Substitutions in an antibody Fv against a Rhizobium Rap1a immunity protein domain-containing protein

Target sequence: MCAGLLCLPGGPALSKEKKVEFTVGDMLDHADEPRWFSAIVGAGKGIEGANLVMEGTKRPTLYCPPRRLAVTGDQYVRILRGYVEKNPDLAKQEMGSYGWIMAEALADTFPCRD

Starting heavy and light chains, each numbered sequentially: VH: EVQLEQSGAELMKPGASVKISCKATGYTFTLGLVEWIKQRPGHSLEWIGEIVSLIDYIYYNEKVKGKVTFTADASSNTAYMQLSSLTSEDSAVYYCARTYEGRKYWGQGTTLTVSS VL: DIELTQSPATLSVTPGDSVSLSCRASQSVGNRLHWYQQKSHESPRLLIKYADQRQSGIPSRFSGSGSGTDFTLSINSVETEDFGVYFCQQLYSDTFTFGGGTKLDIK

Folding the sequences together gives this model.
């Protein structure tokens, strides 16, 4: 609610203030912070859930991790970071792209054995 | 044009150690999951295990624990398998394998001969 | 470990014959079974994944069927290029075992 509070113009205009986007690279640089760690792990867990739904309904899965492996939070971060390091243009994507980038990273790391 | 290129044939004495390499080239972005398979002459294929070096995930067939060690160099997309305390039972062709974009790629095989 | 028993060990046929190769698992593996072909001095080639899914580039004369413990690879009208050894592999357990192979020979 901003009705009783004026959104005044800030201090000196910053030439890139409106164009500075928090990127996937920035997210990874802060991945040790609880909120960014949780966001990355949440993406990984969400994609895992979707993968399990596909498997349970006998539809093609996105990726094929070893069944004995329970991917940990730290491992999701390493998977995303490793993929972005090999694809540096992805680091420049706005943060909202981290979900689909994580999906690609998981498929690259754990291709289906076919 | 994805290819797995393995190191050349090895002739070894019992008790020695050997390290076999498997380099991925082509359109692979990361090394990913790499499998190792053994085939002795006149025998079937034997799954040795798998590695995902990016996350320090390694699994060995229980029958080869203590015999084999998997490592990798992510910067060169190369996986390694070391066999220790070699015996004649280790004489075999060794393959690495990886799936990429729905296709399974195999190395050309590395023949290891262990003779006294 | 899950044992896979392939039968017959050797199958001698004339080109044009149709054949079925059997793979039996010591316990259920669901549909997690692959079929491979290996020709002399070559790496194995994946033919069929998940019991019945033919790989891209594999001729339609190859087909797979079965689930649980009993699996079949069928080759309709064998061609001379099909001779070699065929292996099944289970991907259900923690250790992915192979069958002993069926050698397909020219009669």
């Amino acid at each position: 609610m901003c009705a009783g509070l004026l959104c005044l113009p800030g201090g000196p205009a910053l030439s890139k203030e409106k164009k500075v986007e928090f990127t996937v690279g920035d997210m990874l640089d802060h991945a040790d912070e609880p909120r960014w760690f949780s966001a990355i792990v949440g993406a990984g867990k969400g994609i895992e859930g979707a993968n399990l739904v596909m498997e349970g309904t006998k539809r093609p899965t996105l990726y094929c991790p070893p069944r004995r492996l329970a991917v940990t939070g730290d491992q999701y971060v390493r998977i995303l970071r490793g993929y972005v390091e090999k694809n540096p243009d992805l680091a420049k994507q706005e943060m909202g792209s981290y979900g689909w980038i994580m999906a690609e990273a998981l498929a690259d790391t754990f291709p289906c054995r076919d | 044009e994805v290819q797995l290129e393995q190191s050349g044939a090895e002739l070894m004495k019992p008790g020695a150690s050997v390290k076999i390499s498997c380099k991925a080239t082509g359109y692979t972005f990361t090394l990913g999951l790499v499998e190792w398979i053994k085939q002795r002459p006149g025998h079937s294929l034997e799954w040795i295990g798998e590695i995902v070096s990016l996350i320090d995930y390694i699994y060995y067939n229980e029958k080869v624990k203590g015999k084999v060690t998997f490592t990798a160099d992510a910067s060169s997309n190369t996986a390694y398998m070391q066999l220790s305390s070699l015996t004649s039972e280790d004489s075999a062709v060794y393959y690495c394998a990886r799936t990429y974009e729905g296709r399974k790629y195999w190395g050309q095989g590395t023949t290891l001969t262990v003779s006294s | 470990d899950i044992e896979l028993t392939q039968s017959p060990a050797t199958l001698s046929v004339t080109p044009g014959d149709s054949v079925s190769l059997s793979c039996r698992a010591s316990q259920s593996v669901g549909n997690r079974l692959h079929w491979y072909q290996q020709k002399s001095h070559e790496s194995p080639r994946l033919l069929i994944k998940y019991a019945d899914q033919r790989q891209s580039g594999i001729p339609s004369r190859f087909s797979g069927s079965g689930s649980g413990t009993d699996f079949t690879l069928s080759i309709n009208s064998v061609e001379t290029e099909d001779f070699g050894v065929y292996f099944c592999q289970q991907l259900y357990s923690d250790t992915f075992t192979f069958g002993g192979g069926t050698k397909l020979d020219i009669k």

Every structure and binding effect described here is computed, not measured.

1. Heavy p.Phe29Ser changes a CDR-H1 ring resting on target Tyr83 and Asn87. Heavy p.Tyr57Phe changes a CDR-H2 residue that touches target Pro66, Arg68 and Leu69 and hydrogen-bonds to that arginine. Is predicted binding stronger or weaker? Much weaker, so the starting sequence remains the working design. No reliable pose emerges. Losing either the ring or the tyrosine hydroxyl could be responsible.

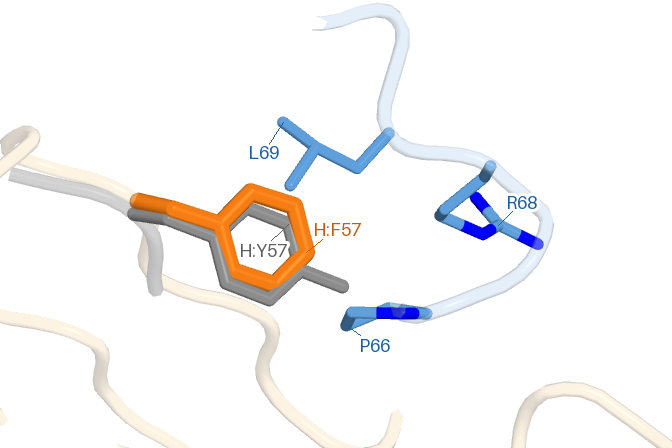
Heavy p.Tyr57Phe with target Pro66, Arg68 and Leu69, showing the old side chain in gray, the new in orange and the target in blue. In every panel, a dashed line is a polar contact in that particular model; some don't hold up in repeat predictions, and the text doesn't count them.

2. Heavy p.Tyr100Pro (CDR-H3) accompanies light p.Arg32Tyr (CDR-L1) and p.Tyr50Trp (CDR-L2). Heavy Tyr100 grazes target Asp108, light Arg32 pairs with target Glu55 near the like-charged Arg67, and light Tyr50 has no steady partner. What is the predicted effect on binding? Strongly negative. The complex becomes uncertain, perhaps through a lost salt bridge, added bulk or proline's constraint on the loop.

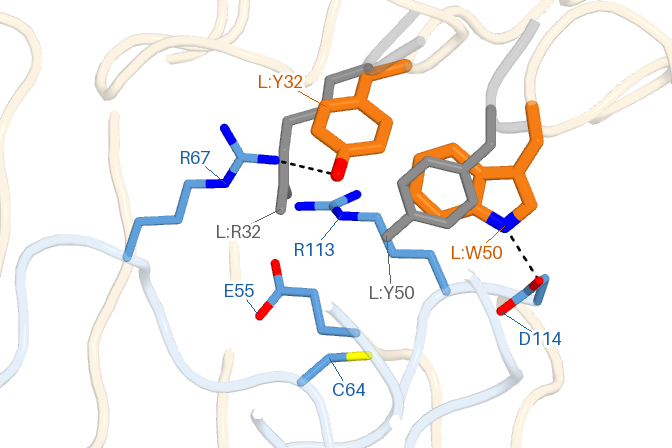
Light p.Arg32Tyr and p.Tyr50Trp with target Glu55, Arg67 and Asp114.

3. Heavy p.Thr30Ile and p.Leu33Asp, in CDR-H1, join light p.Arg32His. The threonine hydrogen-bonds to target Asp108, the leucine meets target Pro66 and the Thr109 backbone, and the arginine pairs with target Glu55. Is modelled binding preserved, improved or reduced? Greatly reduced, with no dependable placement. Lost polar bonds, or a new negative charge near target Asp108, may contribute.

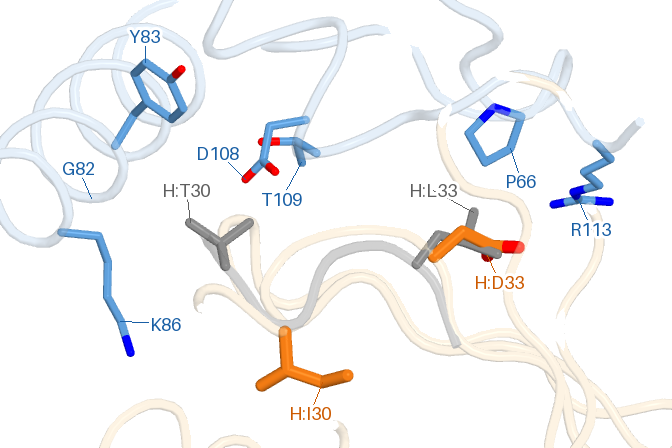
Heavy p.Thr30Ile and p.Leu33Asp, superimposed on the earlier pose, with target Pro66, Asp108 and Thr109.

4. Heavy p.Leu54Val shortens a CDR-H2 side chain lying against target Arg78, Ile79 and Gly82. Does it improve or worsen predicted binding? Neither; it looks neutral and is not kept. Valine touches only target Arg78, and light Arg32 loses its salt bridge to target Glu55. This target helix apparently tolerates a smaller hydrophobic neighbour.

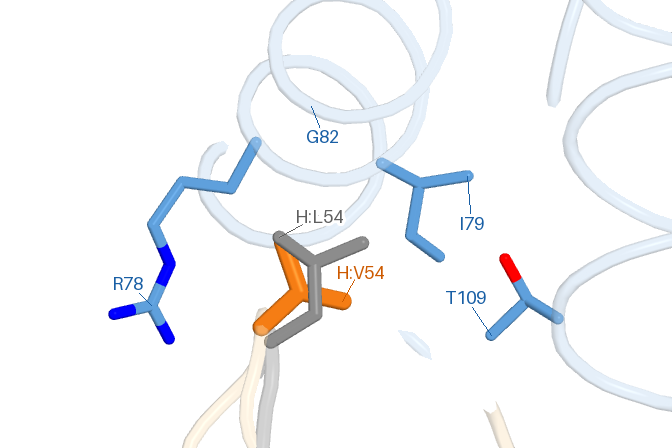
Heavy p.Leu54Val with target Arg78, Ile79 and Gly82.

5. Light p.Gln55Arg replaces a CDR-L2 residue that just brushes target Asp114. Is binding expected to be stronger or weaker? About equal, and the working design stays. Arginine also only brushes the aspartate, probably too loosely to benefit from the opposite charge.

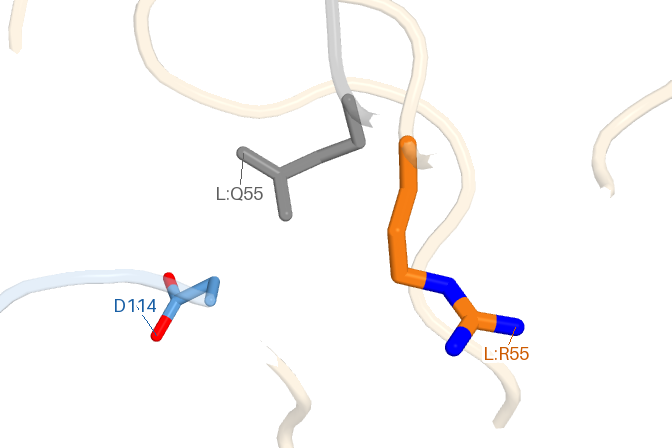
Light p.Gln55Arg with target Asp114.

6. Heavy p.Asp56Glu lengthens the CDR-H2 acid that forms a salt bridge with target Arg78. What is its effect on computed binding? Strongly negative. The antibody cannot be placed with confidence. Since the charge is unchanged, the site probably depends on aspartate's shorter reach or its influence on loop shape.

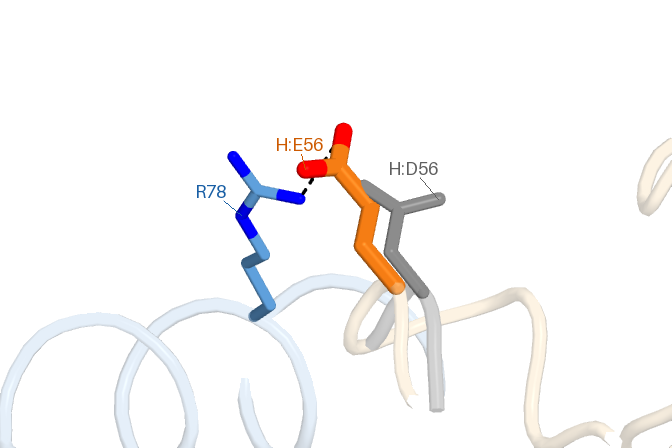
Heavy p.Asp56Glu with target Arg78.

7. This step combines heavy p.Glu50Leu and p.Leu54His (CDR-H2) with heavy p.Gly102Gln (CDR-H3). The glutamate bridges target Arg68 and Arg113, the leucine covers target Arg78, Ile79 and Gly82, and the glycine skims target Asp114. Is predicted binding preserved, improved or reduced? Sharply reduced, without a trustworthy pose. Removing an acid between arginines is plausibly costly, although its effect is not isolated.

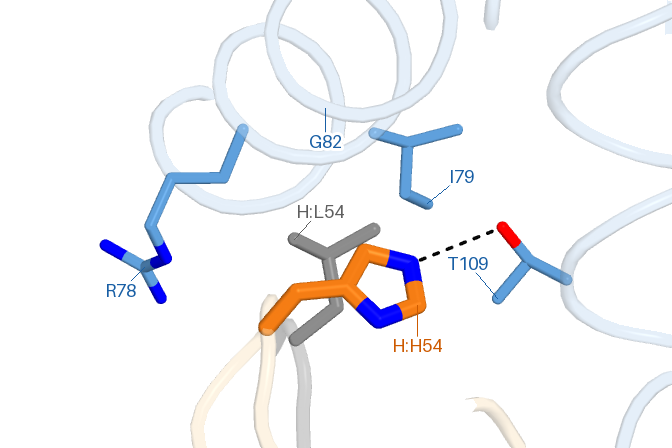
Heavy p.Leu54His with target Arg78, Ile79 and Gly82.

8. Light p.Tyr50Ser removes a CDR-L2 ring with no consistent target contact. Does it improve or worsen modelled binding? It improves it greatly, giving a new working design. Serine hydrogen-bonds to the backbone of target Asp114, which gains a salt bridge from light Arg32 but loses its packing against light Lys49. Heavy Thr30 reaches target Lys86, while heavy Phe29 leaves target Tyr83 and Asn87. A small polar residue likely lets the target's tail settle closer.

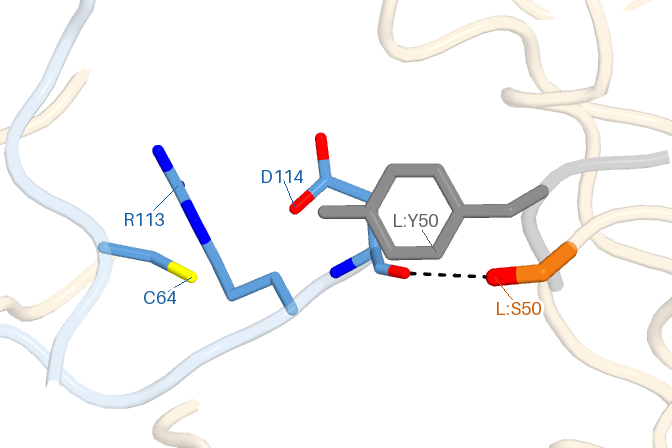
Light p.Tyr50Ser with target Cys64, Arg113 and Asp114.

9. Heavy p.Leu54Val now comes with light p.Gln55Glu. The leucine contacts target Arg78, Ile79 and Gly82, its backbone bonding to the arginine, while the glutamine has no steady partner. Is predicted binding stronger or weaker? Stronger, and both substitutions are carried forward. Valine rests on target Arg78 and Ile79, and glutamate makes no lasting contact. These contacts do not explain the gain, and valine alone is neutral in step 4's background.

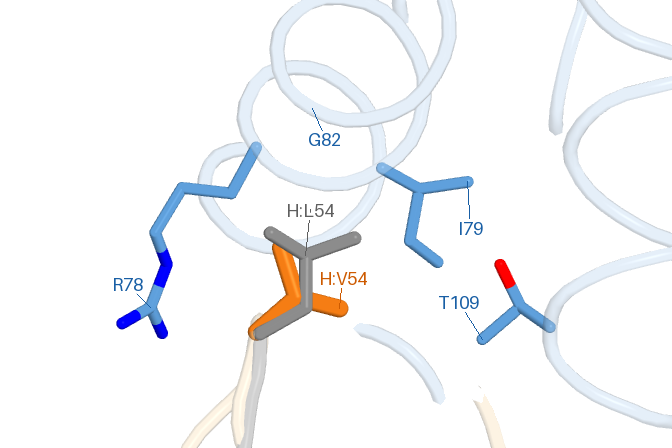
Heavy p.Leu54Val with target Arg78, Ile79 and Gly82.

10. Heavy p.Thr28Asp and p.Val34Ile (CDR-H1) accompany light p.Tyr92Ser (CDR-L3). The threonine grazes target Lys86 and Asn87, the valine lacks steady contact, and the tyrosine's backbone bonds to target Arg67. What is the predicted effect on binding? Positive, and all three enter the working design. Heavy Asp28 lies against target Lys86 and makes a backbone hydrogen bond to it, while light Ser92 keeps the bond to target Arg67. Heavy Tyr27 engages target Asp108 and heavy Leu31 meets target Gly82, as heavy Thr30 gives up contacts with target Tyr83, Lys86 and Asp108. A resettled CDR-H1 may explain the gain, but no single substitution can be credited.

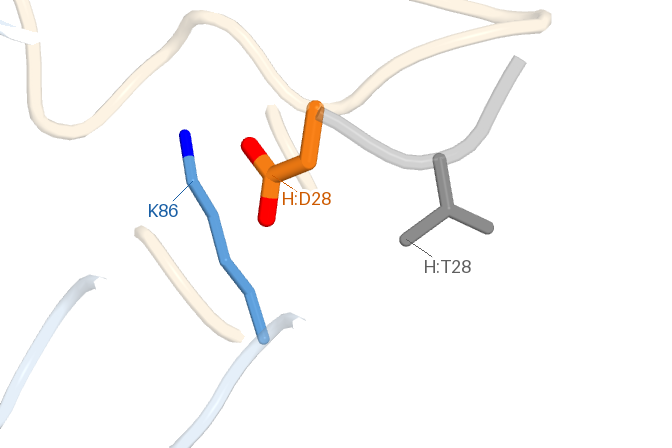
Heavy p.Thr28Asp with target Lys86, the two designs superimposed.

11. Heavy p.Leu33Arg changes a residue that touches target Arg113 and bonds backbone to backbone with target Thr109. Heavy p.Tyr59Asn removes a CDR-H2 ring from against target Arg68. Is computed binding preserved, improved or reduced? Greatly reduced, and no convincing complex forms. Repulsion from target Arg113 and lost aromatic packing are both plausible causes.

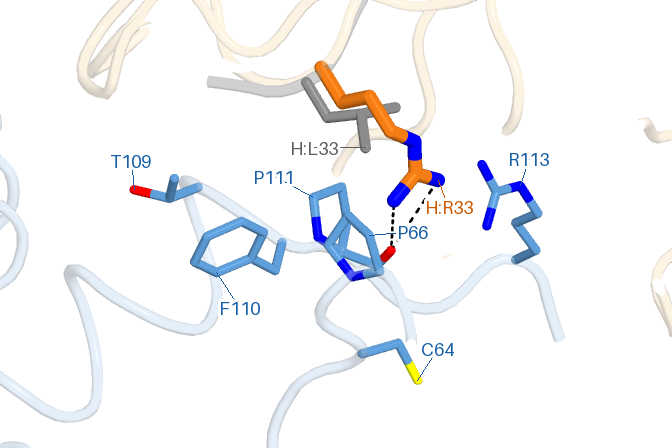
Heavy p.Leu33Arg with target Pro66, Thr109 and Arg113.

12. Heavy p.Val54Leu and light p.Ser50Tyr restore starting residues. The valine touches target Arg78 and Ile79, and the serine bonds to target Asp114. Does the pair improve or worsen predicted binding? It worsens it considerably. Leucine keeps valine's partners, but tyrosine loses the hydrogen bond, and heavy Tyr27 and Leu31 release target Asp108 and Gly82. Steps 4 and 8 suggest that tyrosine is the main cause.

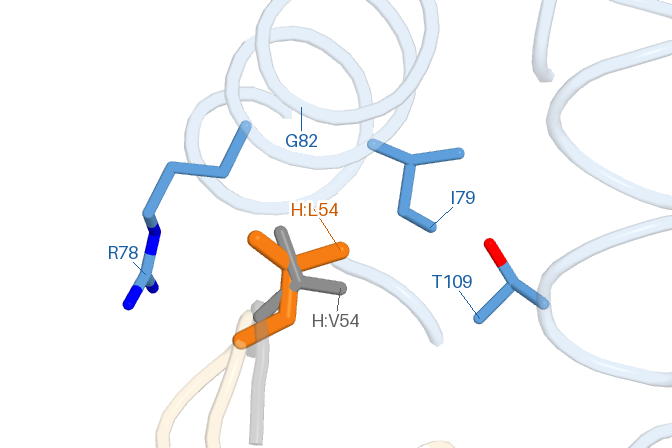
Heavy p.Val54Leu with target Arg78, Ile79 and Gly82.

13. Heavy p.Tyr27Arg replaces a CDR-H1 partner of target Asp108. Heavy p.Ile55Glu replaces a CDR-H2 residue nestled among target Leu69, Gln75, Ile79 and Phe110. Is modelled binding stronger or weaker? Much weaker. The antibody sits differently, with the glutamate against target Met95 and the arginine lacking a steady partner. A charge probably suits the largely hydrophobic patch poorly, though losing the tyrosine may also matter.

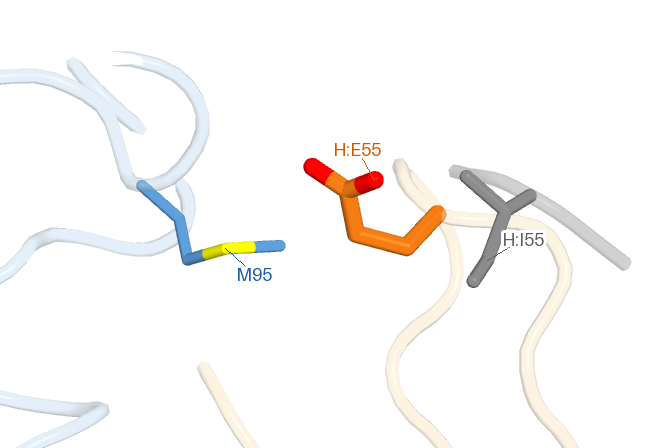
Heavy p.Ile55Glu with target Met95, the two designs superimposed.

14. Heavy p.Gly32Asn (CDR-H1) joins light p.Asp94Tyr (CDR-L3). The glycine scarcely reaches target Thr109, whereas the aspartate holds target Arg68 through packing, a salt bridge and a backbone hydrogen bond. What effect on binding is expected? A strongly negative one, with the pose unresolved. Tyrosine cannot supply the lost charge, and asparagine may crowd its loop.

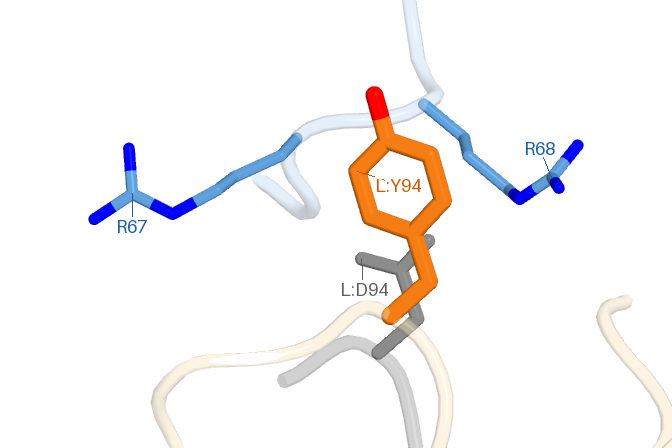
Light p.Asp94Tyr with target Arg67 and Arg68.

15. Heavy p.Val52Met (CDR-H2), light p.Ser50Gly and light p.Asp94Trp change the partners of target Phe110, Asp114 and Arg68, respectively. Is predicted binding preserved, improved or reduced? Severely reduced. No arrangement is credible enough to interpret. Extra bulk, the missing hydroxyl and the missing acid could each contribute.

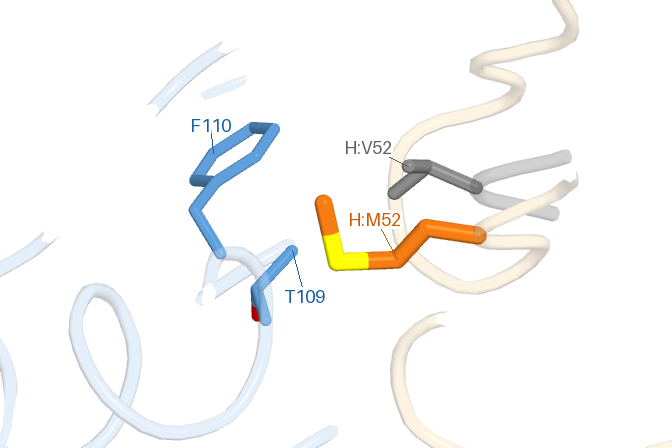
Heavy p.Val52Met, superimposed on the earlier pose, with target Thr109 and Phe110.

16. Heavy p.Val52Leu alone enlarges the side chain against target Phe110. Does it improve or worsen computed binding? It worsens it greatly. Leucine touches target Thr109 and Phe110, and heavy Thr99 reaches target Arg113. However, heavy Leu33 loses its backbone bond to target Thr109, and heavy Tyr27 leaves target Asp108. The larger side chain seems to wedge neighbouring contacts apart.

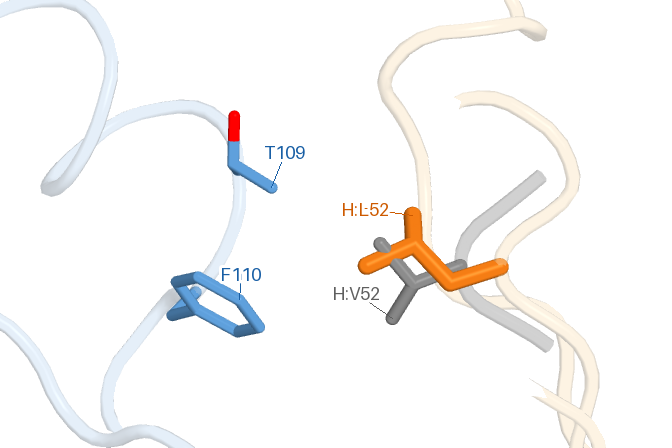
Heavy p.Val52Leu with target Thr109 and Phe110.

17. Light p.Arg32Asp comes with light p.Ser92Thr and p.Phe96Ser in CDR-L3. The arginine pairs with target Asp114 near target Arg67, the serine's backbone bonds to that Arg67, and the phenylalanine lies against target Arg113. Is predicted binding stronger or weaker? Far weaker. Light Asp32 and Ser96 lack steady contacts, light Thr92 only skims target Arg67, and heavy Tyr27 and Leu31 lose their partners. These losses apparently outweigh any relief of repulsion between the arginines.

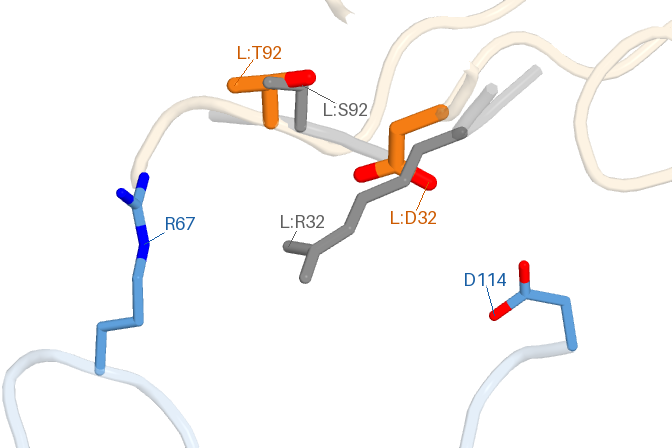
Light p.Arg32Asp and p.Ser92Thr with target Arg67 and Asp114.

18. Heavy p.Tyr57Glu replaces the ring across target Pro66, Arg68 and Leu69, while light p.Leu91Val shortens a CDR-L3 neighbour of target Arg113. What is the modelled effect on binding? Strongly negative. The pose changes, leaving the glutamate without steady contact and the valine against target Glu33. An acid probably cannot replace the ring's broad packing, though either substitution could be responsible.

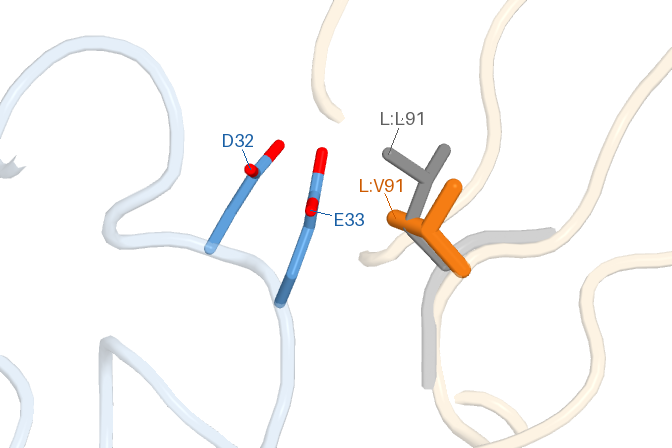
Light p.Leu91Val with target Asp32 and Glu33, the two designs superimposed.

The best design is the one from step 10, with a confidently modelled interface and much better predicted binding than the start. It carries heavy p.Thr28Asp, p.Val34Ile and p.Leu54Val, with light p.Tyr50Ser, p.Gln55Glu and p.Tyr92Ser.

Final sequence: VH: EVQLEQSGAELMKPGASVKISCKATGYDFTLGLIEWIKQRPGHSLEWIGEIVSVIDYIYYNEKVKGKVTFTADASSNTAYMQLSSLTSEDSAVYYCARTYEGRKYWGQGTTLTVSS VL: DIELTQSPATLSVTPGDSVSLSCRASQSVGNRLHWYQQKSHESPRLLIKSADQRESGIPSRFSGSGSGTDFTLSINSVETEDFGVYFCQQLSSDTFTFGGGTKLDIK

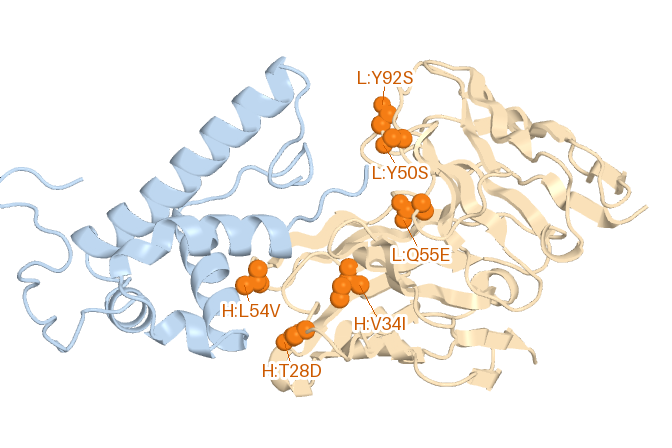
The whole final complex, with the target pale blue, the binder pale orange and side chains that differ from the start as orange spheres.

The predictions favor acids placed precisely against the target's arginines: heavy Asp56 at Arg78, heavy Glu50 and light Asp94 at Arg68, and heavy Glu35 and Glu50 at Arg113. Packing surrounds these charges, with heavy Tyr57 and Tyr59 on target Arg68, and heavy Leu33, light Leu91 and light Phe96 on target Arg113.

They also favor compact hydrophobic residues at heavy 52, 54 and 55, around target Ile79 and Phe110. Heavy Tyr27 and Arg98 hold target Asp108, heavy Asp28 meets target Lys86, and the heavy Leu33 backbone bonds to target Thr109. Target Asp114 is best served by a small hydrogen-bonding residue at light 50, with light Arg32 nearby.

The clearest things to avoid, by these predictions, are tyrosine at light 50 and even modest lengthening at heavy 52 or 56. Combined substitutions also argue, less directly, against removing the paired acids or putting charges where hydrophobic and aromatic side chains pack.